A site made of short helices and loops poses a mixed chemical problem: a binder has to cover exposed hydrophobic side chains while satisfying the polar and charged groups scattered among them. Here that site belongs to a putative PIN-family toxin from a toxin-antitoxin system of Persicitalea jodogahamensis, and the binder is a nanobody. All structures and outcomes come from a prediction model, not from measurement, so real binding may differ.

Target sequence: MVIILDTNVLLSALFFKSGLSAAVLNYAILGNEPITSEWLLTEFHTKLNSPAFRKKNRNYHFDEETISRITDFTRHAFKLLTPDNPLPTLCRDPDDNNVLQLAEYGQAHYLITGDKDLLILKNFGSCQIVSPRSFAQLVGIIQ

Starting nanobody: QVQLQESGGGLVQAGGSLRLSCAASGNTSRIYVMGWYRQAPGKEREFVAAINFLDITNYADSVKGRFTISRDNAKNTVYLQMNSLKPEDTAVYYCASGSRRYWGQGTQVTVSS

The two are predicted to dock like this:
Amino acid sequence: MVIILDTNVLLSALFFKSGLSAAVLNYAILGNEPITSEWLLTEFHTKLNSPAFRKKNRNYHFDEETISRITDFTRHAFKLLTPDNPLPTLCRDPDDNNVLQLAEYGQAHYLITGDKDLLILKNFGSCQIVSPRSFAQLVGIIQ
Amino acid sequence: QVQLQESGGGLVQAGGSLRLSCAASGNTSRIYVMGWYRQAPGKEREFVAAINFLDITNYADSVKGRFTISRDNAKNTVYLQMNSLKPEDTAVYYCASGSRRYWGQGTQVTVSS
């Protein structure tokens, strides 16, 4: 399956070791094709390296080596795409429209997000928009 | 460019235990997730367990509490400890790394009642 994880799901997966998002990430990498874009990667790394994020999560010992390993992971574990299709205008938030652009361009089967503005759409073309919990239930990770 | 070698399969009675090993060799510098799938005769391969480079684990619901995945970072090896084995756990167990491009040859696990 072709899978998109939004930025907040990916951050949650990498920094909350026992979280549902972490199980979804491992599943997406092991048996599926996770995709991303430069826009989505840039958003992730900007948030990861922000002082606000590091201060909020100081209980997680993320030294320079761990950040480097996470950076290496995000650059190599995902299939990087460069969307050239028209940007959708379905969402008020331009960031949400960029994720929908990737979903259309990459012919994604699933967009995994906690964003209620995306979830309310239920789908975008053939791409299903689901929460981490709903995805985990669909693939048998949880009941 | 990655080779995966499973070991530790065999015949065991219900309620018994087995430990599977999977050693990765070749170009292992970018192995971010390793895990196990299994395939019973006439069925599709199903996910069993995974562990990533941050030691975060997840399991199929059917094996939670009975199976434990772990890794030895120094040896590029993952282990699957299988306890309280049931006849429905009978399958060929495949080690996997990353997407479906890197698979081991499989190791048979047979659980007799």
């Amino acid at each position: 399956m072709v899978i998109i994880l939004d930025t907040n799901v990916l951050l949650s997966a990498l920094f909350f070791k026992s979280g549902l998002s972490a199980a979804v990430l491992n599943y997406a990498i092991l048996g599926n094709e996770p995709i991303t874009s430069e826009w989505l990667l840039t958003e992730f790394h900007t948030k990861l390296n922000s002082p606000a994020f590091r201060k909020k999560n100081r209980n997680y010992h993320f030294d320079e080596e761990t950040i480097s390993r996470i950076t290496d992971f995000t650059r190599h574990a995902f299939k990087l795409l460069t969307p050239d299709n028209p940007l959708p205008t379905l969402c008020r938030d331009p960031d949400d429209n960029n994720v929908l652009q990737l979903a259309e361009y990459g012919q994604a089967h699933y967009l995994i997000t906690g964003d209620k503005d995306l979830l309310i759409l239920k789908n975008f073309g053939s791409c299903q928009i689901v929460s981490p919990r709903s995805f985990a239930q669909l693939v048998g990770i949880i009941q | 460019q990655v080779q995966l070698q499973e070991s530790g399969g065999g015949l065991v009675q219900a309620g018994g235990s087995l430990r599977l090993s999977c050693a990765a060799s070749g170009n292992t510098s970018r192995i971010y997730v390793m895990g196990w799938y299994r395939q019973a005769p006439g069925k599709e391969r199903e996910f069993v367990a995974a562990i990533n480079f941050l030691d975060i684990t997840n399991y199929a619901d059917s094996v939670k509490g009975r199976f434990t995945i772990s890794r030895d970072n120094a040896k590029n090896t993952v282990y699957l400890q299988m306890n309280s084995l049931k006849p429905e756990d009978t399958a060929v167990y495949y080690c996997a790394s990353g997407s479906r491009r890197y698979w081991g040859q499989g190791t048979q696990v047979t659980v007799s009642s």

Numbering runs sequentially along each chain, without antibody conventions. Replacements are always in the nanobody, and each candidate is compared with the baseline, the best design so far. At the start, CDR1 lies against target Asp72 and His76, CDR2 surrounds target Asn26 and reaches Leu14, and framework and CDR3 residues cover target Leu30.

The first candidate combines Phe53→Tyr and Leu54→Ile in CDR2 with Ser97→Asp in CDR3. Phe53 packs against target Leu14, Arg69, Ile70 and Phe73, Leu54 rests on Leu14, and Ser97 grazes Leu30. Predicted affinity is much lower, and the model cannot place the nanobody reliably. Extra polarity beside hydrophobic residues may be responsible, but the three replacements cannot be separated.

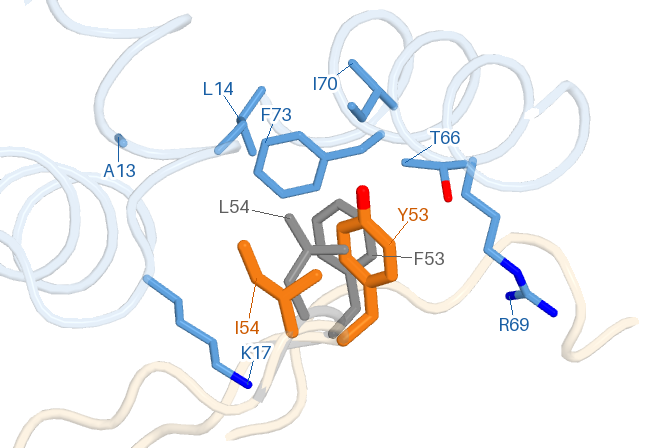
Phe53→Tyr and Leu54→Ile near target Leu14, Ile70 and Phe73, with old side chains gray, new ones orange and target residues blue. The close-ups each come from a single predicted structure, whose polar contacts are dashed; the text follows the consensus of the predictions, so the two can differ.

Tyr59→Arg and Gly98→Pro alter two peripheral residues, the first brushing target Ile141, the second Ile29 and Leu30. Predicted affinity is about the same. Both new residues make only glancing contact, and although binder Asp61 gains a backbone hydrogen bond with Ile141, the baseline stays.

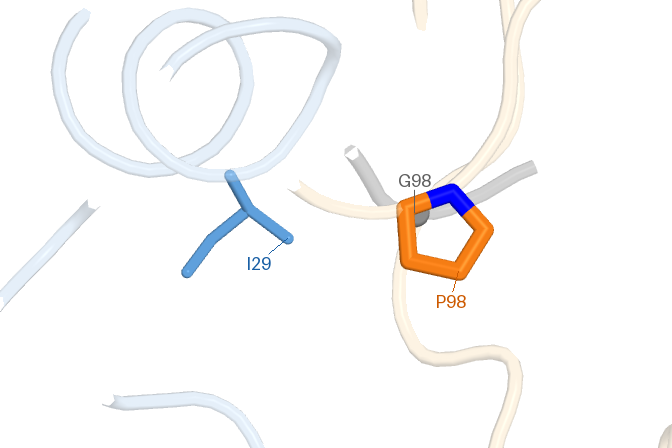
Gly98→Pro beside target Ile29.

Next, Gly98→Asp comes with Ser99→Asn, where the serine shares a backbone hydrogen bond with target Ile29. There is little change in predicted affinity. Asp98 packs against Ile29 while Asn99 holds no steady contact, so the gain and loss may cancel.

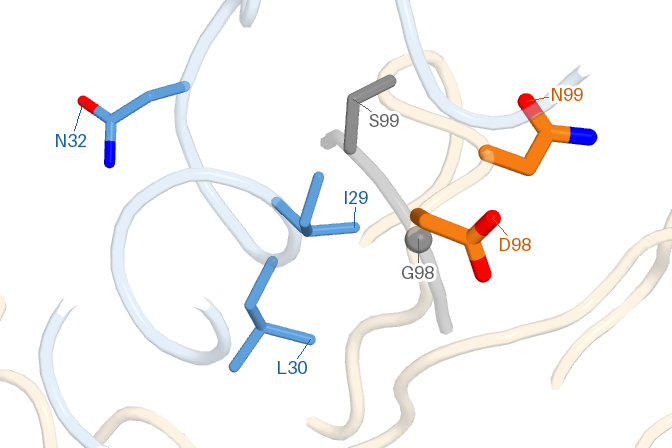
Gly98→Asp and Ser99→Asn near target Ile29, Leu30 and Asn32.

Ile56→Pro, Thr57→Ser and Gly98→Phe are tried together. Ile56 leans on target Lys17 and hydrogen-bonds through its backbone to Asn26, which Thr57 only skims. Predicted affinity ends up far lower. Phe98 reaches target Ile29 and Ala77, and Pro56 still touches Lys17, but the bond to Asn26 is gone. Proline has no backbone NH to donate, which makes it a plausible culprit, though it is not tested alone.

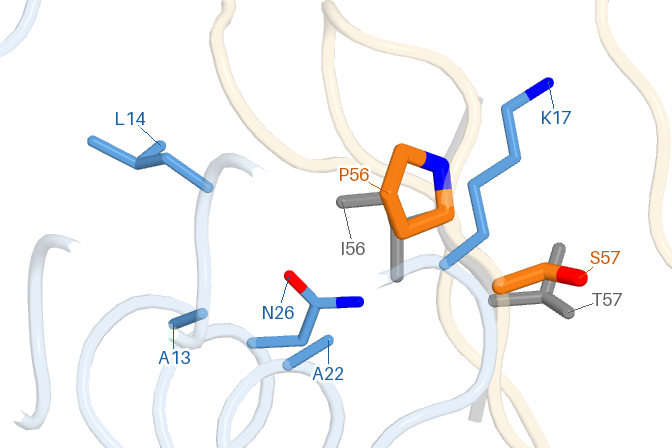
Ile56→Pro and Thr57→Ser near target Lys17, Ala22 and Asn26.

Gly35→Phe in CDR1 and Gly98→Thr put side chains on two glycines that lightly touch target Leu30. The result is a much lower predicted affinity and a different pose, with Phe35 on target Ala23 and Thr98 on Asn26. The original arrangement probably has too little room for a ring at position 35.

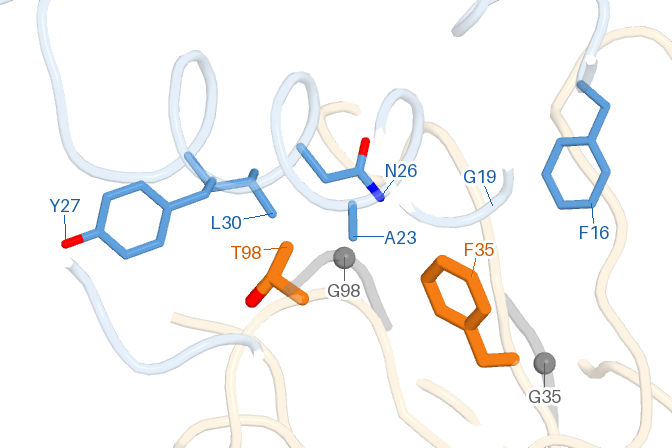
Gly35→Phe and Gly98→Thr near target Ala23, Asn26 and Leu30, with the old binder overlaid on the candidate's pose.

Ile56→Leu and Thr57→Leu return to the pair beside target Lys17 and Asn26. Predicted affinity is essentially unchanged. Leu56 packs against Ala22 instead of Lys17 and keeps the backbone bond to Asn26, while Leu57 remains marginal. This fits the idea that the backbone at 56 matters more than the exact aliphatic shape.

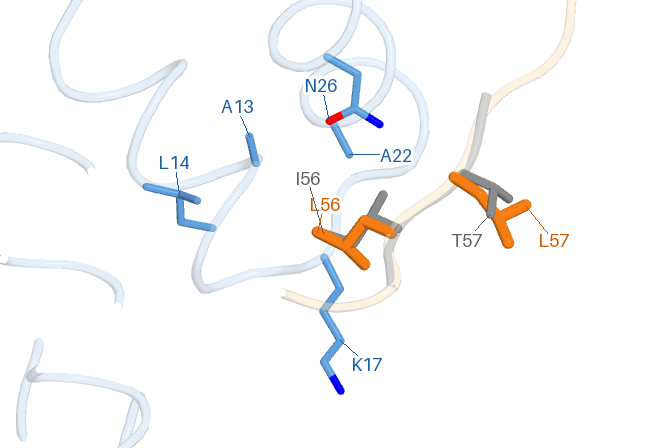
Ile56→Leu and Thr57→Leu near target Lys17, Ala22 and Asn26.

Ser97→Ala and Gly98→Pro change the stretch of CDR3 that skirts target Ile29 and Leu30. Predicted affinity holds level. Pro98 settles on Ile29 and Ala97 still only grazes Leu30, so these compact residues seem to be tolerated without adding much. The starting design remains the baseline.

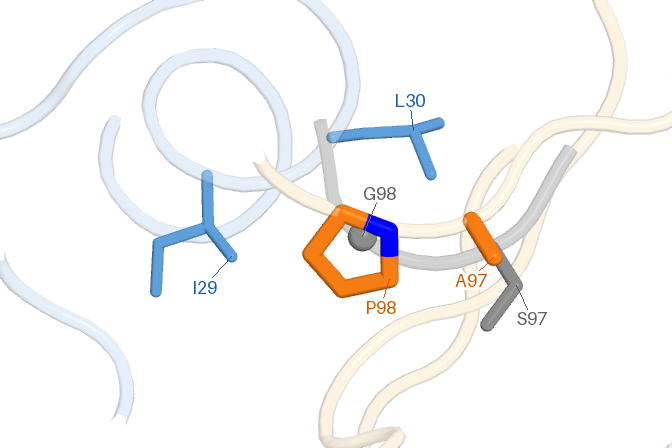
Ser97→Ala and Gly98→Pro beside target Ile29 and Leu30.

Asn58→Gly removes a CDR2 side chain that touches target Ala23 and hydrogen-bonds to Asn26, while Ser99→Arg replaces the serine bonded to the backbone of Ile29. Predicted affinity is higher, and this becomes the baseline. Arg99 forms a salt bridge with target Glu33 and packs against Pro34 and Lys79, a reach that neither serine nor asparagine has. Gly58 makes little contact, but in the framework Tyr37 gains a hydrogen bond to the backbone of target Leu30, and Phe47 meets Ile141. The arginine is the tempting explanation, although removing the asparagine may also help the framework settle.

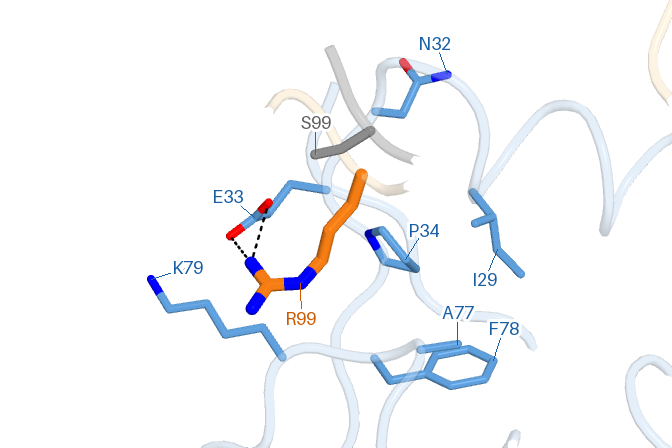
Ser99→Arg near target Glu33, Pro34 and Lys79.

On this baseline, Tyr32→Phe is paired with Asn52→Trp. Tyr32 hydrogen-bonds to target Asp72 and packs against Phe73, His76 and Ala77, while Asn52 hydrogen-bonds to Asn26. Predicted affinity is far lower. Phe32 keeps most of the packing and Trp52 finds target Leu14 and Phe73, but neither retains its hydrogen bonds, and binder Val33, Phe47 and Phe53 each lose a contact. Added hydrophobic surface appears to be poor compensation for those polar partners.

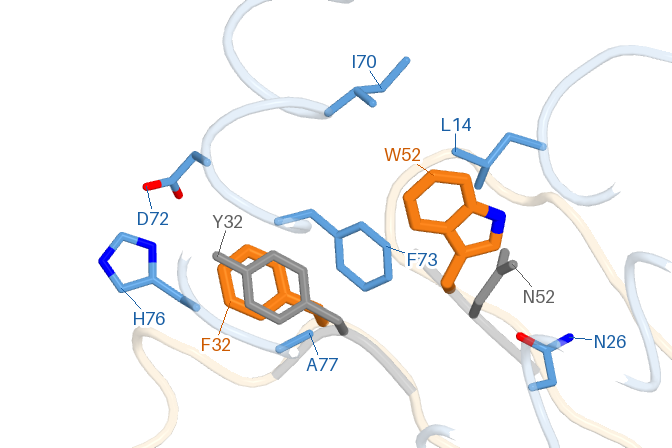
Tyr32→Phe and Asn52→Trp near target Asn26, Asp72 and Phe73.

Leu54→Trp enlarges a residue that now lies on target Leu14 and Ile70, and Ser97→Lys adds a charge near Leu30. This candidate has a lower predicted affinity. Trp54 keeps the same partners and Lys97 gains none, while neighboring Phe53 loses its contact with Leu14 and its backbone bond to target Arg69. The indole may be crowding the loop.

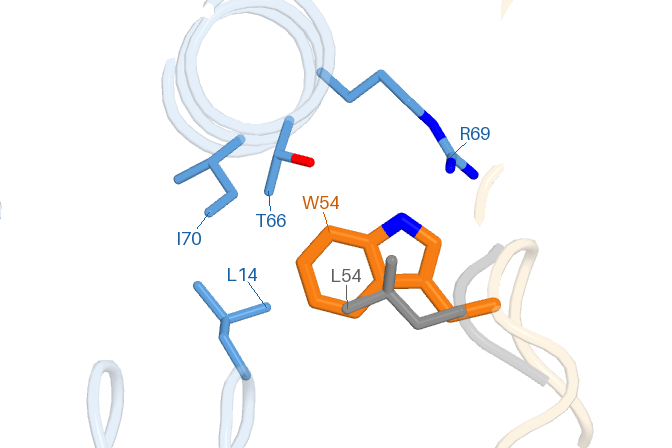
Leu54→Trp near target Leu14, Arg69 and Ile70.

Gly35→Pro and Leu54→His again address the glycine near target Leu30 and the leucine on Leu14 and Ile70. Predicted affinity is much lower, with no dependable pose. Proline could distort the strand at 35, and histidine is a polar substitute for leucine, but there are no contacts to test either idea against.

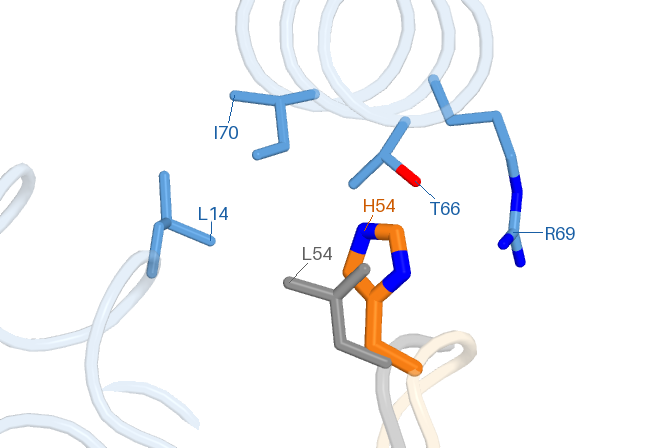
Leu54→His near target Leu14 and Ile70, with the variant overlaid on the baseline's pose.

Arg30→Asp, Val33→Lys and Arg99→Lys follow. Binder Arg30 pairs with target Asp72 and bonds to His76, Val33 sits on target Asn26, Ile29 and Leu30, and Arg99 bridges to target Glu33. Again predicted affinity is far lower and no convincing complex emerges. Burying a lysine against Ile29 and Leu30, or turning an acid toward Asp72, could each be costly.

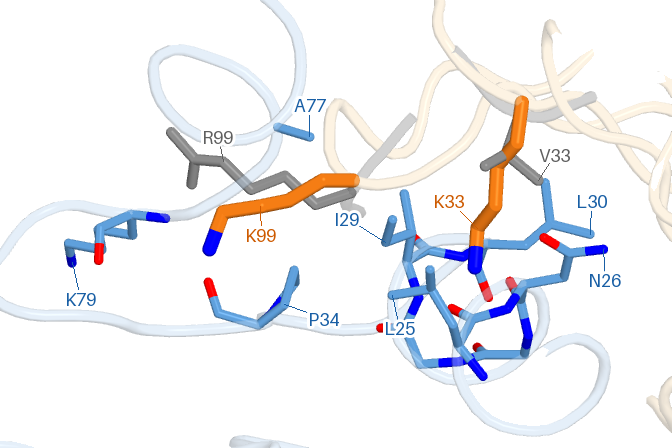
Val33→Lys and Arg99→Lys near target Ile29, Leu30 and Pro34, with the variant overlaid on the baseline's pose.

Tyr59→Arg, Ser97→Val and Gly98→Thr affect residues that only brush the target, the first at Ile141 and the others around Leu30. Predicted affinity comes out lower. Their own contacts remain slight, but Arg99 loses its salt bridge with target Glu33. Two adjacent β-branched residues may reshape CDR3.

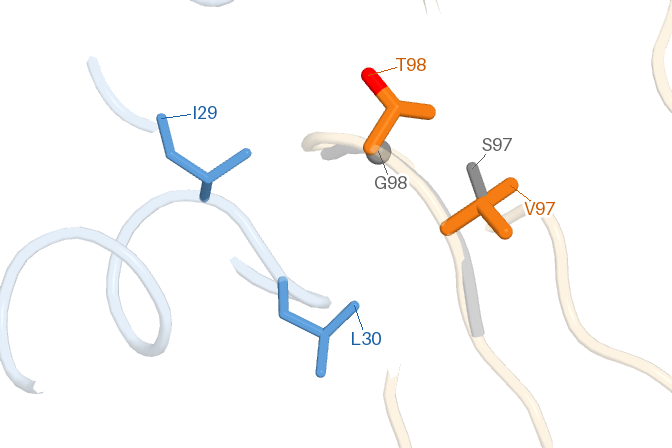
Ser97→Val and Gly98→Thr beside target Ile29 and Leu30.

Tyr32→Arg, Phe53→Thr and Arg100→Gly span all three CDRs. Tyr32 bonds to target Asp72, Phe53 covers the patch around Leu14 and Phe73, and Arg100 has no lasting contact. Predicted affinity is higher, and all three are carried forward. Arg32 forms a salt bridge with Asp72 and a hydrogen bond to His76, taking over from binder Arg30, and still packs against Phe73 and Ala77. Thr53 gives up the ring's packing but keeps the backbone bond to target Arg69. Gly100 makes a backbone hydrogen bond with target Leu30, and binder Ala50 gains one to Asn26. Smaller residues may let the loops sit closer, though no single replacement can claim the gain.

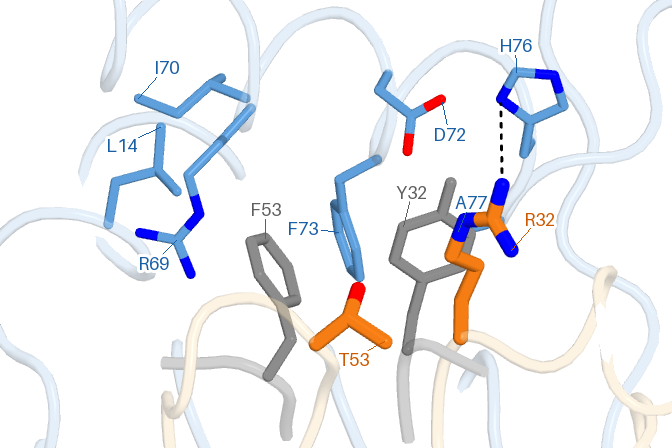
Tyr32→Arg and Phe53→Thr near target Arg69, Asp72, Phe73 and His76.

Asn52→Arg and Leu54→Tyr are made on that baseline, where Asn52 bonds to target Asn26 and touches Phe73, and Leu54 lies on Arg69, Ile70 and Phe73. Predicted affinity is much lower. Arg52 still bonds to Asn26 and reaches further, but Tyr54 holds only Arg69, and the backbone bonds from binder Ala50 and Thr53 disappear. The extra bulk probably pushes CDR2 out of register.

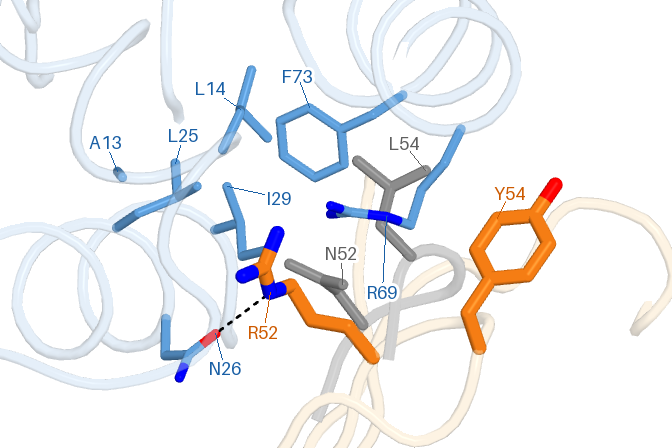
Asn52→Arg and Leu54→Tyr near target Asn26, Arg69 and Phe73.

The best design therefore carries Tyr32→Arg, Phe53→Thr, Asn58→Gly, Ser99→Arg and Arg100→Gly. Its predicted affinity is far higher than the starting nanobody's, and its interface is modelled with confidence.

Final nanobody: QVQLQESGGGLVQAGGSLRLSCAASGNTSRIRVMGWYRQAPGKEREFVAAINTLDITGYADSVKGRFTISRDNAKNTVYLQMNSLKPEDTAVYYCASGRGRYWGQGTQVTVSS

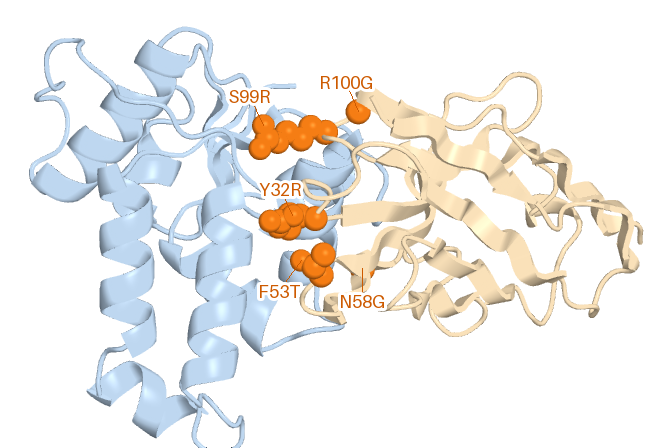
The final complex, with the target pale blue, the binder pale orange and side chains that differ from the start as orange spheres.

The predictions favor a binder that covers target Ile29 and Leu30 with uncharged residues, here Val33, Tyr37, Phe47 and Ala96, and surrounds target Asn26 with hydrogen bonds from Asn52 and the backbones of Ala50 and Ile56. Position 32 appears to need a hydrogen-bond donor for target Asp72, with arginine also engaging His76. Leucine suits position 54 against target Ile70 and Phe73, while 53 can be small, keeping its backbone bond to Arg69 as Asp55 supplies a salt bridge. Arg99 packs against target Pro34, Phe78 and Lys79, although its bridge to Glu33 is absent from the final model, and the favored design has glycine at 58 and 100.

The predictions argue against bulky residues at 52 and 54, proline at 56, lysine at 33, replacing Gly35, and anything larger than serine at 97. Each of these appears only alongside other replacements, so they are cautions rather than isolated effects.